A surface that mixes exposed hydrophobic side chains with charged ones sets a binder a double problem: it has to cover the greasy parts without stranding the charges away from water or a partner. The site considered here is of that kind, built from helices, strands and a loop of an IrrE N-terminal-like domain-containing protein from Corynebacterium. The binder is an antibody Fv. All structures and binding outcomes below come from a model's predictions, and none has been measured in an experiment.

Target sequence, possibly a single domain of the protein: MHRSTRCPRTGQKLMSTPNAMLPTDANPSRKKETMITDQELKIARQAESLGVDIAPDTQGLLLPGDLGGWFPHARRILFAPGLGYRNRIHTMAHELGHAIHGHPAGHDPRHERQADDFAANLLIDPHAYIEAEAIYEGNERAIAHELGITLGLLQHWKTQYERKAA

Starting Fv: VH: QVQLVQSGAEVKKPGSSVKVSCKASGYWFLLYSIHWVRQAPGQGLEWMGEISPDNGDTDYNQRFKGRVTITADESTSTAYMELSSLRSEDTAVYYCARASLEKSDAFGIWGQGTLVTVSS VL: DIVMTQTPLSLSVTPGQPASISCRSSQSLVNSDGKNLLHWYLQKPGQSPQLLIYEASNRFSGVPDRFSGSGSGTDFTLKISRVEAEDVGVYYCMQTLQLPYTFGQGTKLEIK

Here is the predicted structure of the unmutated complex.
């Protein structure tokens, strides 16, 4: 499989910071690279229900610079190895959005928006946003950090949320 | 292609140990638990235990307590099952299988099986 | 341990005819979500088991629609509406409600 719905930059820059603490981790030992988070499981369960495989790209099938890809003929989602947590879940959810919509390979801007709409709705709880904004006000970077998502996804979600409220 | 490929057949003497490998490919190894099931010649299936590769947690069937050790190596995407103090009744085909995430641990992917023969 | 009992243990069927296999558990297999944690496998001669039905009634990917599962609680049935030569093998039910996971004894299906 060499054709994919590419996701070259689902966020701004790669976040190389590993997740410092998972919410339920009472012991701060080094287990983050061997543990699957609840959000990753949520995404993987939805992929499995669609008959879609999801995995890190250990074979170099993604083009250089791509964070992830949806491979419709193989029914497979790949994400770049070594992504920081926020970029990884954004990428995984974005590619799952392509899979749920049945998008073909390519970079159609409407398909990219639909995939990010899906990712935003999956990863952002409006109630959690309201609580975070009450604390951090207009500091979007702090809000995104508190919500455990990329800044780009938060900004996309706010645009989508405004459209729905209108 | 998602698959589980097991090590080759083994002939062992009573009292020894065997270690069967199960190499996973084509999927995110840490995401799914690996289970071991055996089948004596002409008999049914018997669940032996499982491992969660992301944290190394294991569960064993009490029938094998003390004799079975299941491990996983993330760097090679390989699970292992070691059965010690072998007896002739341990002669069986040993399977690894991948449990589903959202189908209540149904085993959707199976290895090809490894025949272990224990003979005096 | 949950005991799984299959009947019949052996079944000989003329091609094109239906087949029915029963699986009974020593206790209810319904989980807190109302799902029946009972799965069906076919082991064809010389092959590994393959998943047919999960959660009592859902066909696994690629399984022909002549296979159907039903039942709830302690009593489950696998049906094949029209048996084909490729359906020969041993059918197993398995519960995943609690450890240890347990299988039925198997039902051998043969063609007359």
């Amino acid at each position: 499989m060499h054709r994919s719905t590419r996701c070259p930059r689902t966020g701004q820059k790669l976040m190389s910071t590993p997740n410092a603490m998972l919410p339920t981790d009472a012991n701060p030992s080094r287990k983050k690279e061997t543990m699957i988070t609840d959000q990753e499981l949520k995404i993987a369960r939805q992929a499995e229900s669609l008959g879609v495989d999801i995995a890190p790209d250990t074979q170099g099938l993604l083009l250089p610079g791509d964070l992830g890809g949806w491979f419709p003929h193989a029914r497979r989602i790949l994400f770049a190895p070594g992504l920081g947590y926020r970029n990884r879940i954004h990428t995984m959810a974005h590619e799952l959005g392509h899979a749920i919509h049945g998008h073909p390979a390519g970079h159609d801007p409407r398909h990219e928006r639909q995939a990010d709409d899906f990712a935003a709705n999956l990863l952002i709880d409006p109630h959690a946003y309201i609580e975070a904004e009450a604390i951090y006000e207009g500091n979007e970077r702090a809000i995104a950090h508190e919500l455990g998502i990329t800044l780009g996804l938060l900004q996309h979600w706010k645009t989508q949320y405004e459209r729905k409220a209108a | 292609q998602v698959q589980l490929v097991q090590s080759g057949a083994e002939v062992k003497k009573p009292g020894s140990s065997v270690k069967v490998s199960c190499k996973a490919s084509g999927y995110w190894f840490l995401l799914y638990s690996i289970h071991w099931v055996r089948q004596a010649p002409g008999q049914g299936l018997e669940w032996m235990g499982e491992i969660s590769p992301d944290n190394g947690d294991t569960d064993y069937n009490q029938r094998f307590k003390g004799r079975v050790t299941i491990t996983a190596d993330e760097s090679t995407s390989t699970a292992y099952m070691e059965l010690s103090s072998l007896r002739s009744e341990d002669t069986a085909v040993y399977y690894c299988a991948r449990a589903s995430l959202e189908k209540s641990d149904a085993f959707g992917i199976w290895g090809q099986g490894t025949l272990v023969t224990v003979s005096s | 341990d949950i005991v799984m009992t299959q009947t019949p243990l052996s079944l000989s069927v003329t091609p094109g005819q239906p087949a029915s296999i029963s699986c009974r558990s020593s206790q209810s297999l319904v989980n807190s979500d109302g799902k029946n944690l009972l799965h069906w496998y076919l082991q064809k001669p010389g092959q590994s088991p393959q998943l047919l039905i999960y959660e009592a009634s859902n066909r696994f990917s690629g399984v022909p629609d002549r296979f159907s599962g039903s039942g709830s609680g302690t009593d489950f049935t696998l049906k094949i509406s029209r048996v084909e030569a490729e359906d020969v093998g041993v059918y197993y039910c398995m519960q995943t409600l609690q450890l240890p996971y347990t299988f039925g004894q198997g039902t051998k299906l043969e063609i007359k």

Residues are numbered sequentially along each chain, not by an antibody scheme. Binder residues carry a chain label, VH or VL, and unlabelled residues belong to the target. Each trial is compared with the reference, the best design up to that point.

Trial 1 puts aspartate in place of VH Leu101, and the variant ranks far worse. The leucine, in CDR-H3, lies against the helical residues Leu41, Ala44 and Glu48, while its backbone hydrogen-bonds to Arg45 and Glu48. The variant has no reliably modelled pose, but a likely explanation is that aspartate removes hydrophobic cover and brings a negative charge close to Glu48. The starting design remains the reference.

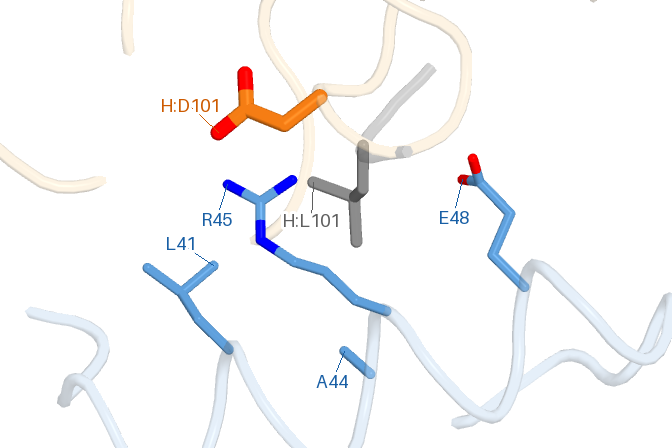
Aspartate (orange) in place of VH Leu101 (gray), laid onto the reference pose, with the target's Leu41, Ala44, Arg45 and Glu48 in blue. Here and below, any dashes link polar atoms that lie close in one sampled model; only those that persist from model to model count as bonds in the text.

Trial 2, glycine in place of VH Asp54, gives a predicted loss. In the reference, this CDR-H2 residue hydrogen-bonds through its backbone to Thr34 in the target's loop. Glycine could in principle make the same bond, so that contact alone does not explain the result, and the variant's placement is uncertain. Added loop flexibility is one possibility. The aspartate stays.

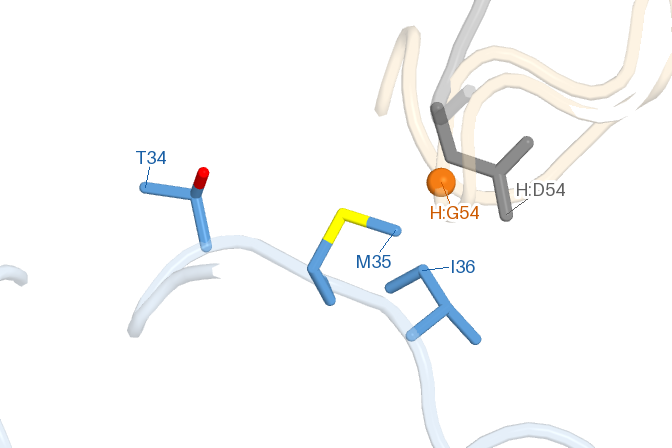
Glycine in place of VH Asp54, with Thr34, Met35 and Ile36.

Trial 3 combines phenylalanine in place of VH Leu31 with arginine in place of VH Lys103, and is a far poorer predicted binder. The CDR-H1 leucine rests on Ile36 and Ala44, and the CDR-H3 lysine forms a salt bridge with Glu48. No dependable complex emerges for the variant. Since arginine preserves the charge, crowding by the phenyl ring is a plausible cause, but the effects cannot be separated. Neither substitution is kept.

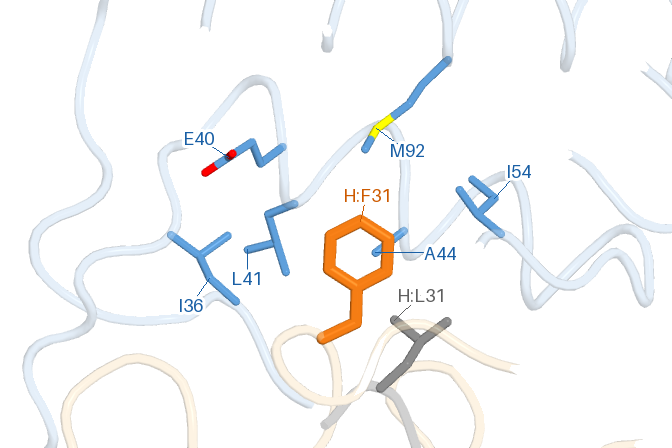
Phenylalanine in place of VH Leu31, with Ile36, Glu40, Leu41, Ala44, Ile54 and Met92.

In trial 4, isoleucine in place of VH Trp28 and arginine in place of VH Leu101 bring a large predicted loss. The CDR-H1 tryptophan spreads across a hydrophobic patch formed by Ile36, Ala55, Pro56, Phe79 and Met92. Isoleucine would cover less of it, and arginine would put a long, charged side chain where leucine meets Leu41 and Ala44. Either could be responsible, and the model cannot place the variant with confidence. Both are dropped.

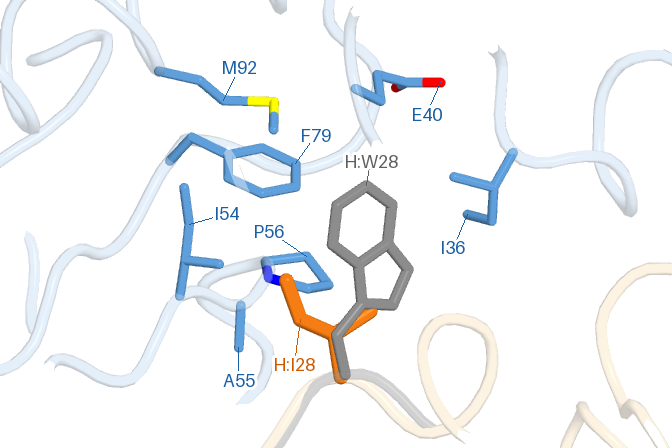
Isoleucine in place of VH Trp28, laid onto the reference pose, with target residues including Ile36, Ala55, Pro56, Phe79 and Met92.

Trial 5 has phenylalanine in place of both VH Tyr27 and VH Asn55, and ranks far worse. Both original residues are peripheral: the tyrosine grazes Ala55 and Arg76, and the asparagine only just reaches Thr34. Such light contacts do not account for so large a change, and the variant offers no trustworthy pose to inspect. The reference is unchanged.

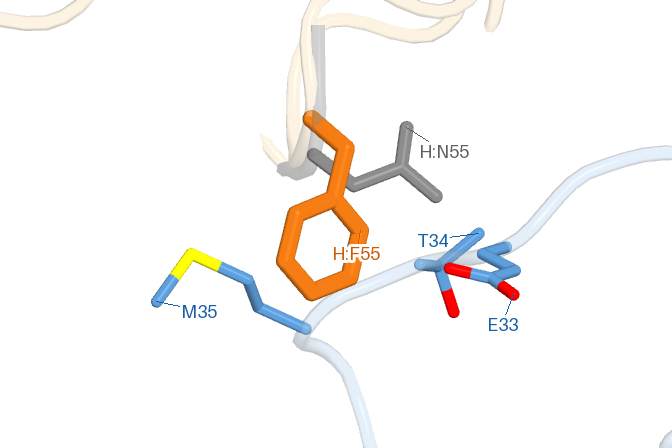
Phenylalanine in place of VH Asn55, with Glu33, Thr34 and Met35.

With lysine in place of VH Gly26, trial 6 ranks about the same as the reference. This CDR-H1 position hydrogen-bonds to Arg76 through its backbone both before and after. The lysine side chain apparently finds room without adding anything useful, and it is not carried forward.

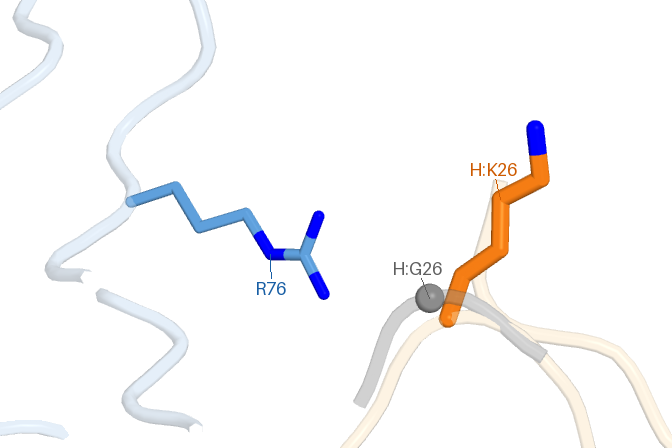
Lysine in place of VH Gly26, with Arg76.

Trial 7 puts valine in place of VH Leu101, and the predicted loss is large. The leucine's contacts with Leu41, Ala44, Arg45 and Glu48 give way to an uncertain pose. Valine is hydrophobic too, so charge cannot be the whole story at this position. Like aspartate, it offers less nonpolar reach than leucine, and its branch next to the backbone may also disturb the loop's hydrogen bonds. Leucine is retained.

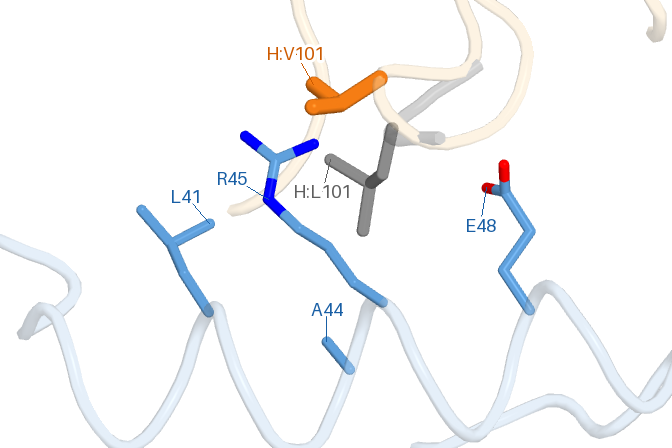
Valine in place of VH Leu101, laid onto the reference pose, with Leu41, Ala44, Arg45 and Glu48.

Trial 8 pairs tyrosine in place of VH Trp28 with arginine in place of VH Ser100, leaving predicted binding about level. Tyrosine still covers Ile36, Pro56, Phe79 and Met92, and it hydrogen-bonds to Glu40 and Arg88 and, backbone to backbone, to Ile54. Arginine lies against Glu48, which the serine only brushed. Meanwhile VH Glu102 loses its packing against Arg45, and VH Lys103 its salt bridge with Glu48. These changes may offset one another. Another aromatic ring thus seems acceptable at VH 28, at least in this pairing, but neither substitution is adopted.

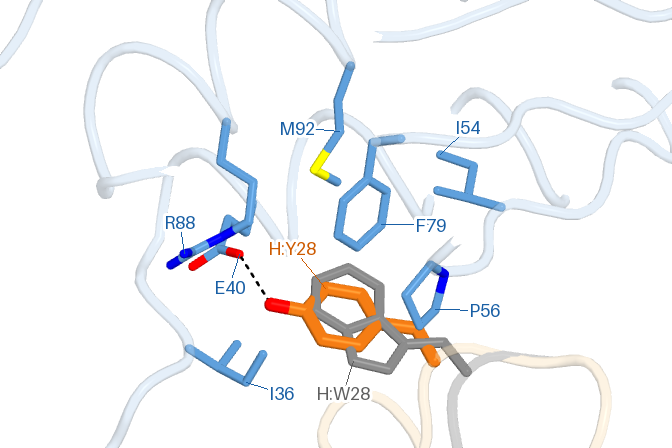
Tyrosine in place of VH Trp28, with Ile36, Glu40, Ile54, Pro56, Phe79, Arg88 and Met92.

Valine in place of VH Trp28 and methionine in place of VH Leu31 make trial 9 a much poorer predicted binder. The original side chains both meet Ile36 and together span the surface from Ala44 to Phe79. A small valine and a flexible methionine probably cover it less well, though no convincing pose is available and the loss cannot be assigned to either alone. The starting design is still the reference.

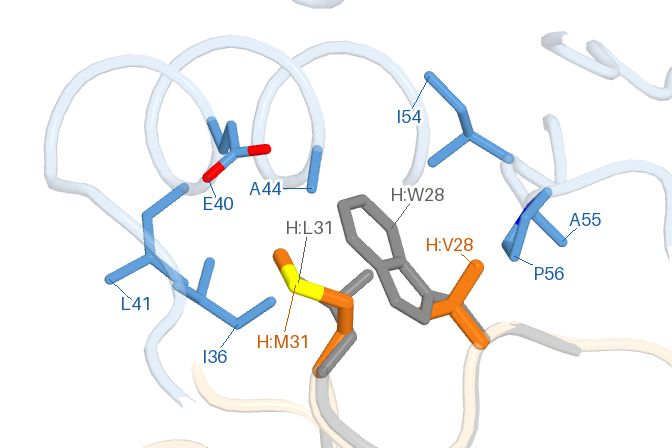
Valine in place of VH Trp28 and methionine in place of VH Leu31, laid onto the reference pose, with target residues including Ile36, Ala44, Ile54 and Pro56.

Trial 10 combines glutamate in place of VH Ser52 with threonine in place of VH Glu102, and ranks far better. VH 52, in CDR-H2, has no consistent target contact in either form. In CDR-H3, threonine keeps the packing against Arg45 and Glu48 and the backbone hydrogen bond to Glu48, and adds a side-chain hydrogen bond to that same residue. The pose shifts, with VH Ser100 gaining a hydrogen bond to Glu48 as VH Lys103 loses its salt bridge. Exchanging a carboxylate near Glu48 for a hydroxyl plausibly turns repulsion into attraction, although a contribution from VH Glu52 cannot be excluded. Both substitutions enter the new reference.

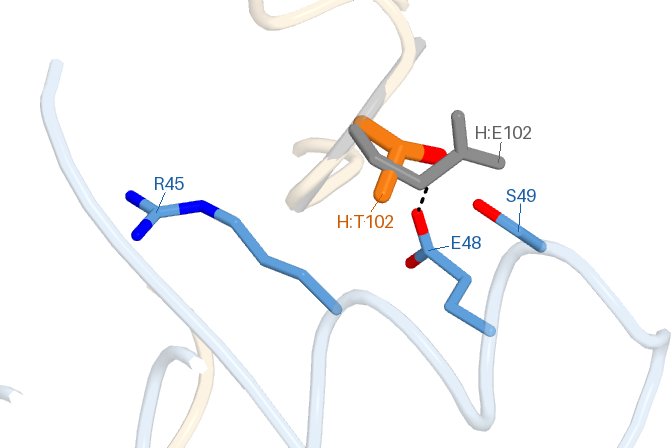
Threonine in place of VH Glu102, with Arg45, Glu48 and Ser49.

Trial 11, isoleucine in place of VH Phe29, gives a predicted gain. Neither side chain makes steady contact with the target, so the effect is probably indirect, perhaps through the shape of CDR-H1. The Fv shifts again: VH Trp28 trades Met92 for Arg88, and VH Leu31 now reaches Ile54. This variant becomes the reference.

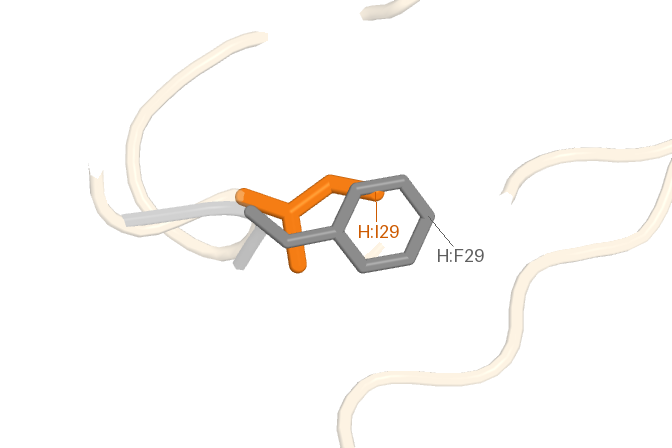
Isoleucine in place of VH Phe29, with no target residue near enough to be drawn.

With leucine in place of VH Trp28, trial 12 ranks far worse. In the current reference, tryptophan lies against Ile36, Pro56, Phe79 and Arg88, and its backbone hydrogen-bonds to that of Ile54. The leucine variant cannot be positioned reliably. This single substitution suggests that hydrophobicity is not enough and that the patch calls for a broad, flat ring, a reading consistent with the earlier isoleucine, valine and tyrosine variants. Tryptophan stays.

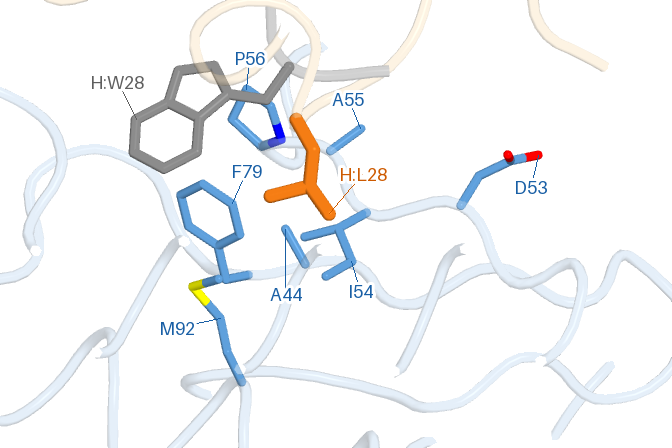
Leucine in place of VH Trp28, laid onto the reference pose, with target residues including Ile54, Ala55, Pro56, Phe79 and Met92.

Trial 13 puts glutamate in place of VH Gly26 and is a far poorer predicted binder. By now the glycine only skims Asp53, Ala55 and Arg76, and the variant's pose is unresolved. Because lysine was tolerated, repulsion from Asp53 seems a likelier cause than a strict need for glycine. However, lysine was tested before the pose shifted, so the room available may also differ. Glycine is kept.

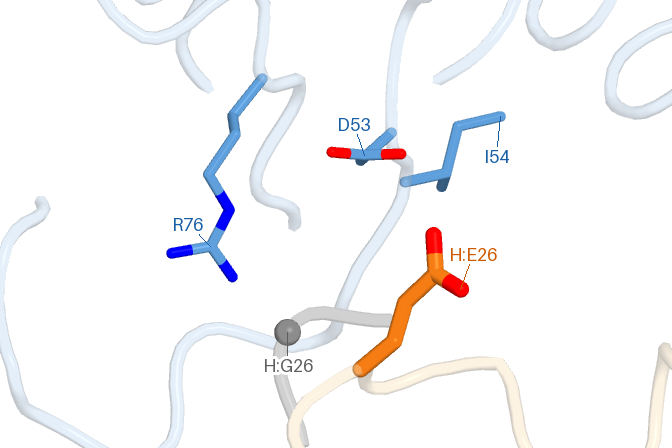
Glutamate in place of VH Gly26, laid onto the reference pose, with Asp53, Ile54 and Arg76.

In trial 14, tryptophan in place of VH Tyr32 and glycine in place of VH Asp54 leave the ranking essentially unchanged. Tryptophan hydrogen-bonds to Glu48, as the tyrosine does, and also meets Ala44. Glycine exchanges the aspartate's packing against Ile36 for a hydrogen bond between their backbones, and VH Leu31 gains contact with Glu40. The same glycine was a predicted loss in trial 2, so either the altered reference or the accompanying tryptophan may compensate. Neither substitution is carried forward.

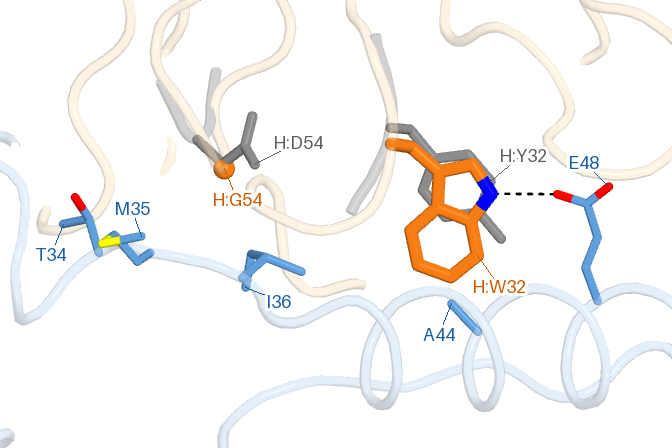
Glycine in place of VH Asp54 and tryptophan in place of VH Tyr32, with Thr34, Met35, Ile36, Ala44 and Glu48.

The best design overall is that of trial 11, which differs from the start by VH Ile29, VH Glu52 and VH Thr102. It ranks far better than the starting Fv, and its interface is predicted with confidence.

Final Fv: VH: QVQLVQSGAEVKKPGSSVKVSCKASGYWILLYSIHWVRQAPGQGLEWMGEIEPDNGDTDYNQRFKGRVTITADESTSTAYMELSSLRSEDTAVYYCARASLTKSDAFGIWGQGTLVTVSS VL: DIVMTQTPLSLSVTPGQPASISCRSSQSLVNSDGKNLLHWYLQKPGQSPQLLIYEASNRFSGVPDRFSGSGSGTDFTLKISRVEAEDVGVYYCMQTLQLPYTFGQGTKLEIK

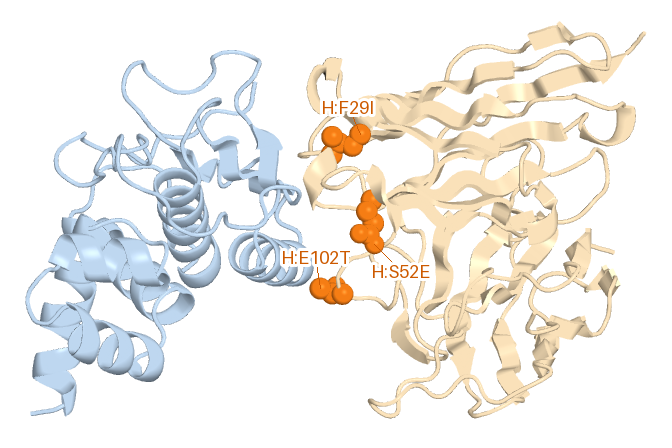
The whole final complex, with the target in pale blue, the binder in pale orange and the side chains that differ from the start as orange spheres.

The predictions favor an interface carried by VH, with hydrophobic cover from CDR-H1. They call for an aromatic ring at VH 28, over Ile36, Pro56, Phe79 and Arg88. Beside it, VH Leu30 covers Met35 and Ile36, and VH Leu31 covers Ile36, Ala44 and Ile54, while isoleucine is preferred to phenylalanine at the non-contacting VH 29. In CDR-H3 they favor leucine at VH 101, against Ala44 and Arg45. Around Glu48, the best-ranked arrangement uses neutral hydrogen-bond donors: VH Tyr32, VH Ser100 and VH Thr102. VH Val2 on Asp53 and VH Asp54 on Ile36 complete the footprint.

The predictions argue against aliphatic side chains at VH 28, shorter or charged ones at VH 101, and glutamate at VH 26 and probably at VH 102. Replacing VH Leu31, or putting phenylalanine at VH 27 and VH 55, also looks unfavorable, though that evidence comes only from paired substitutions.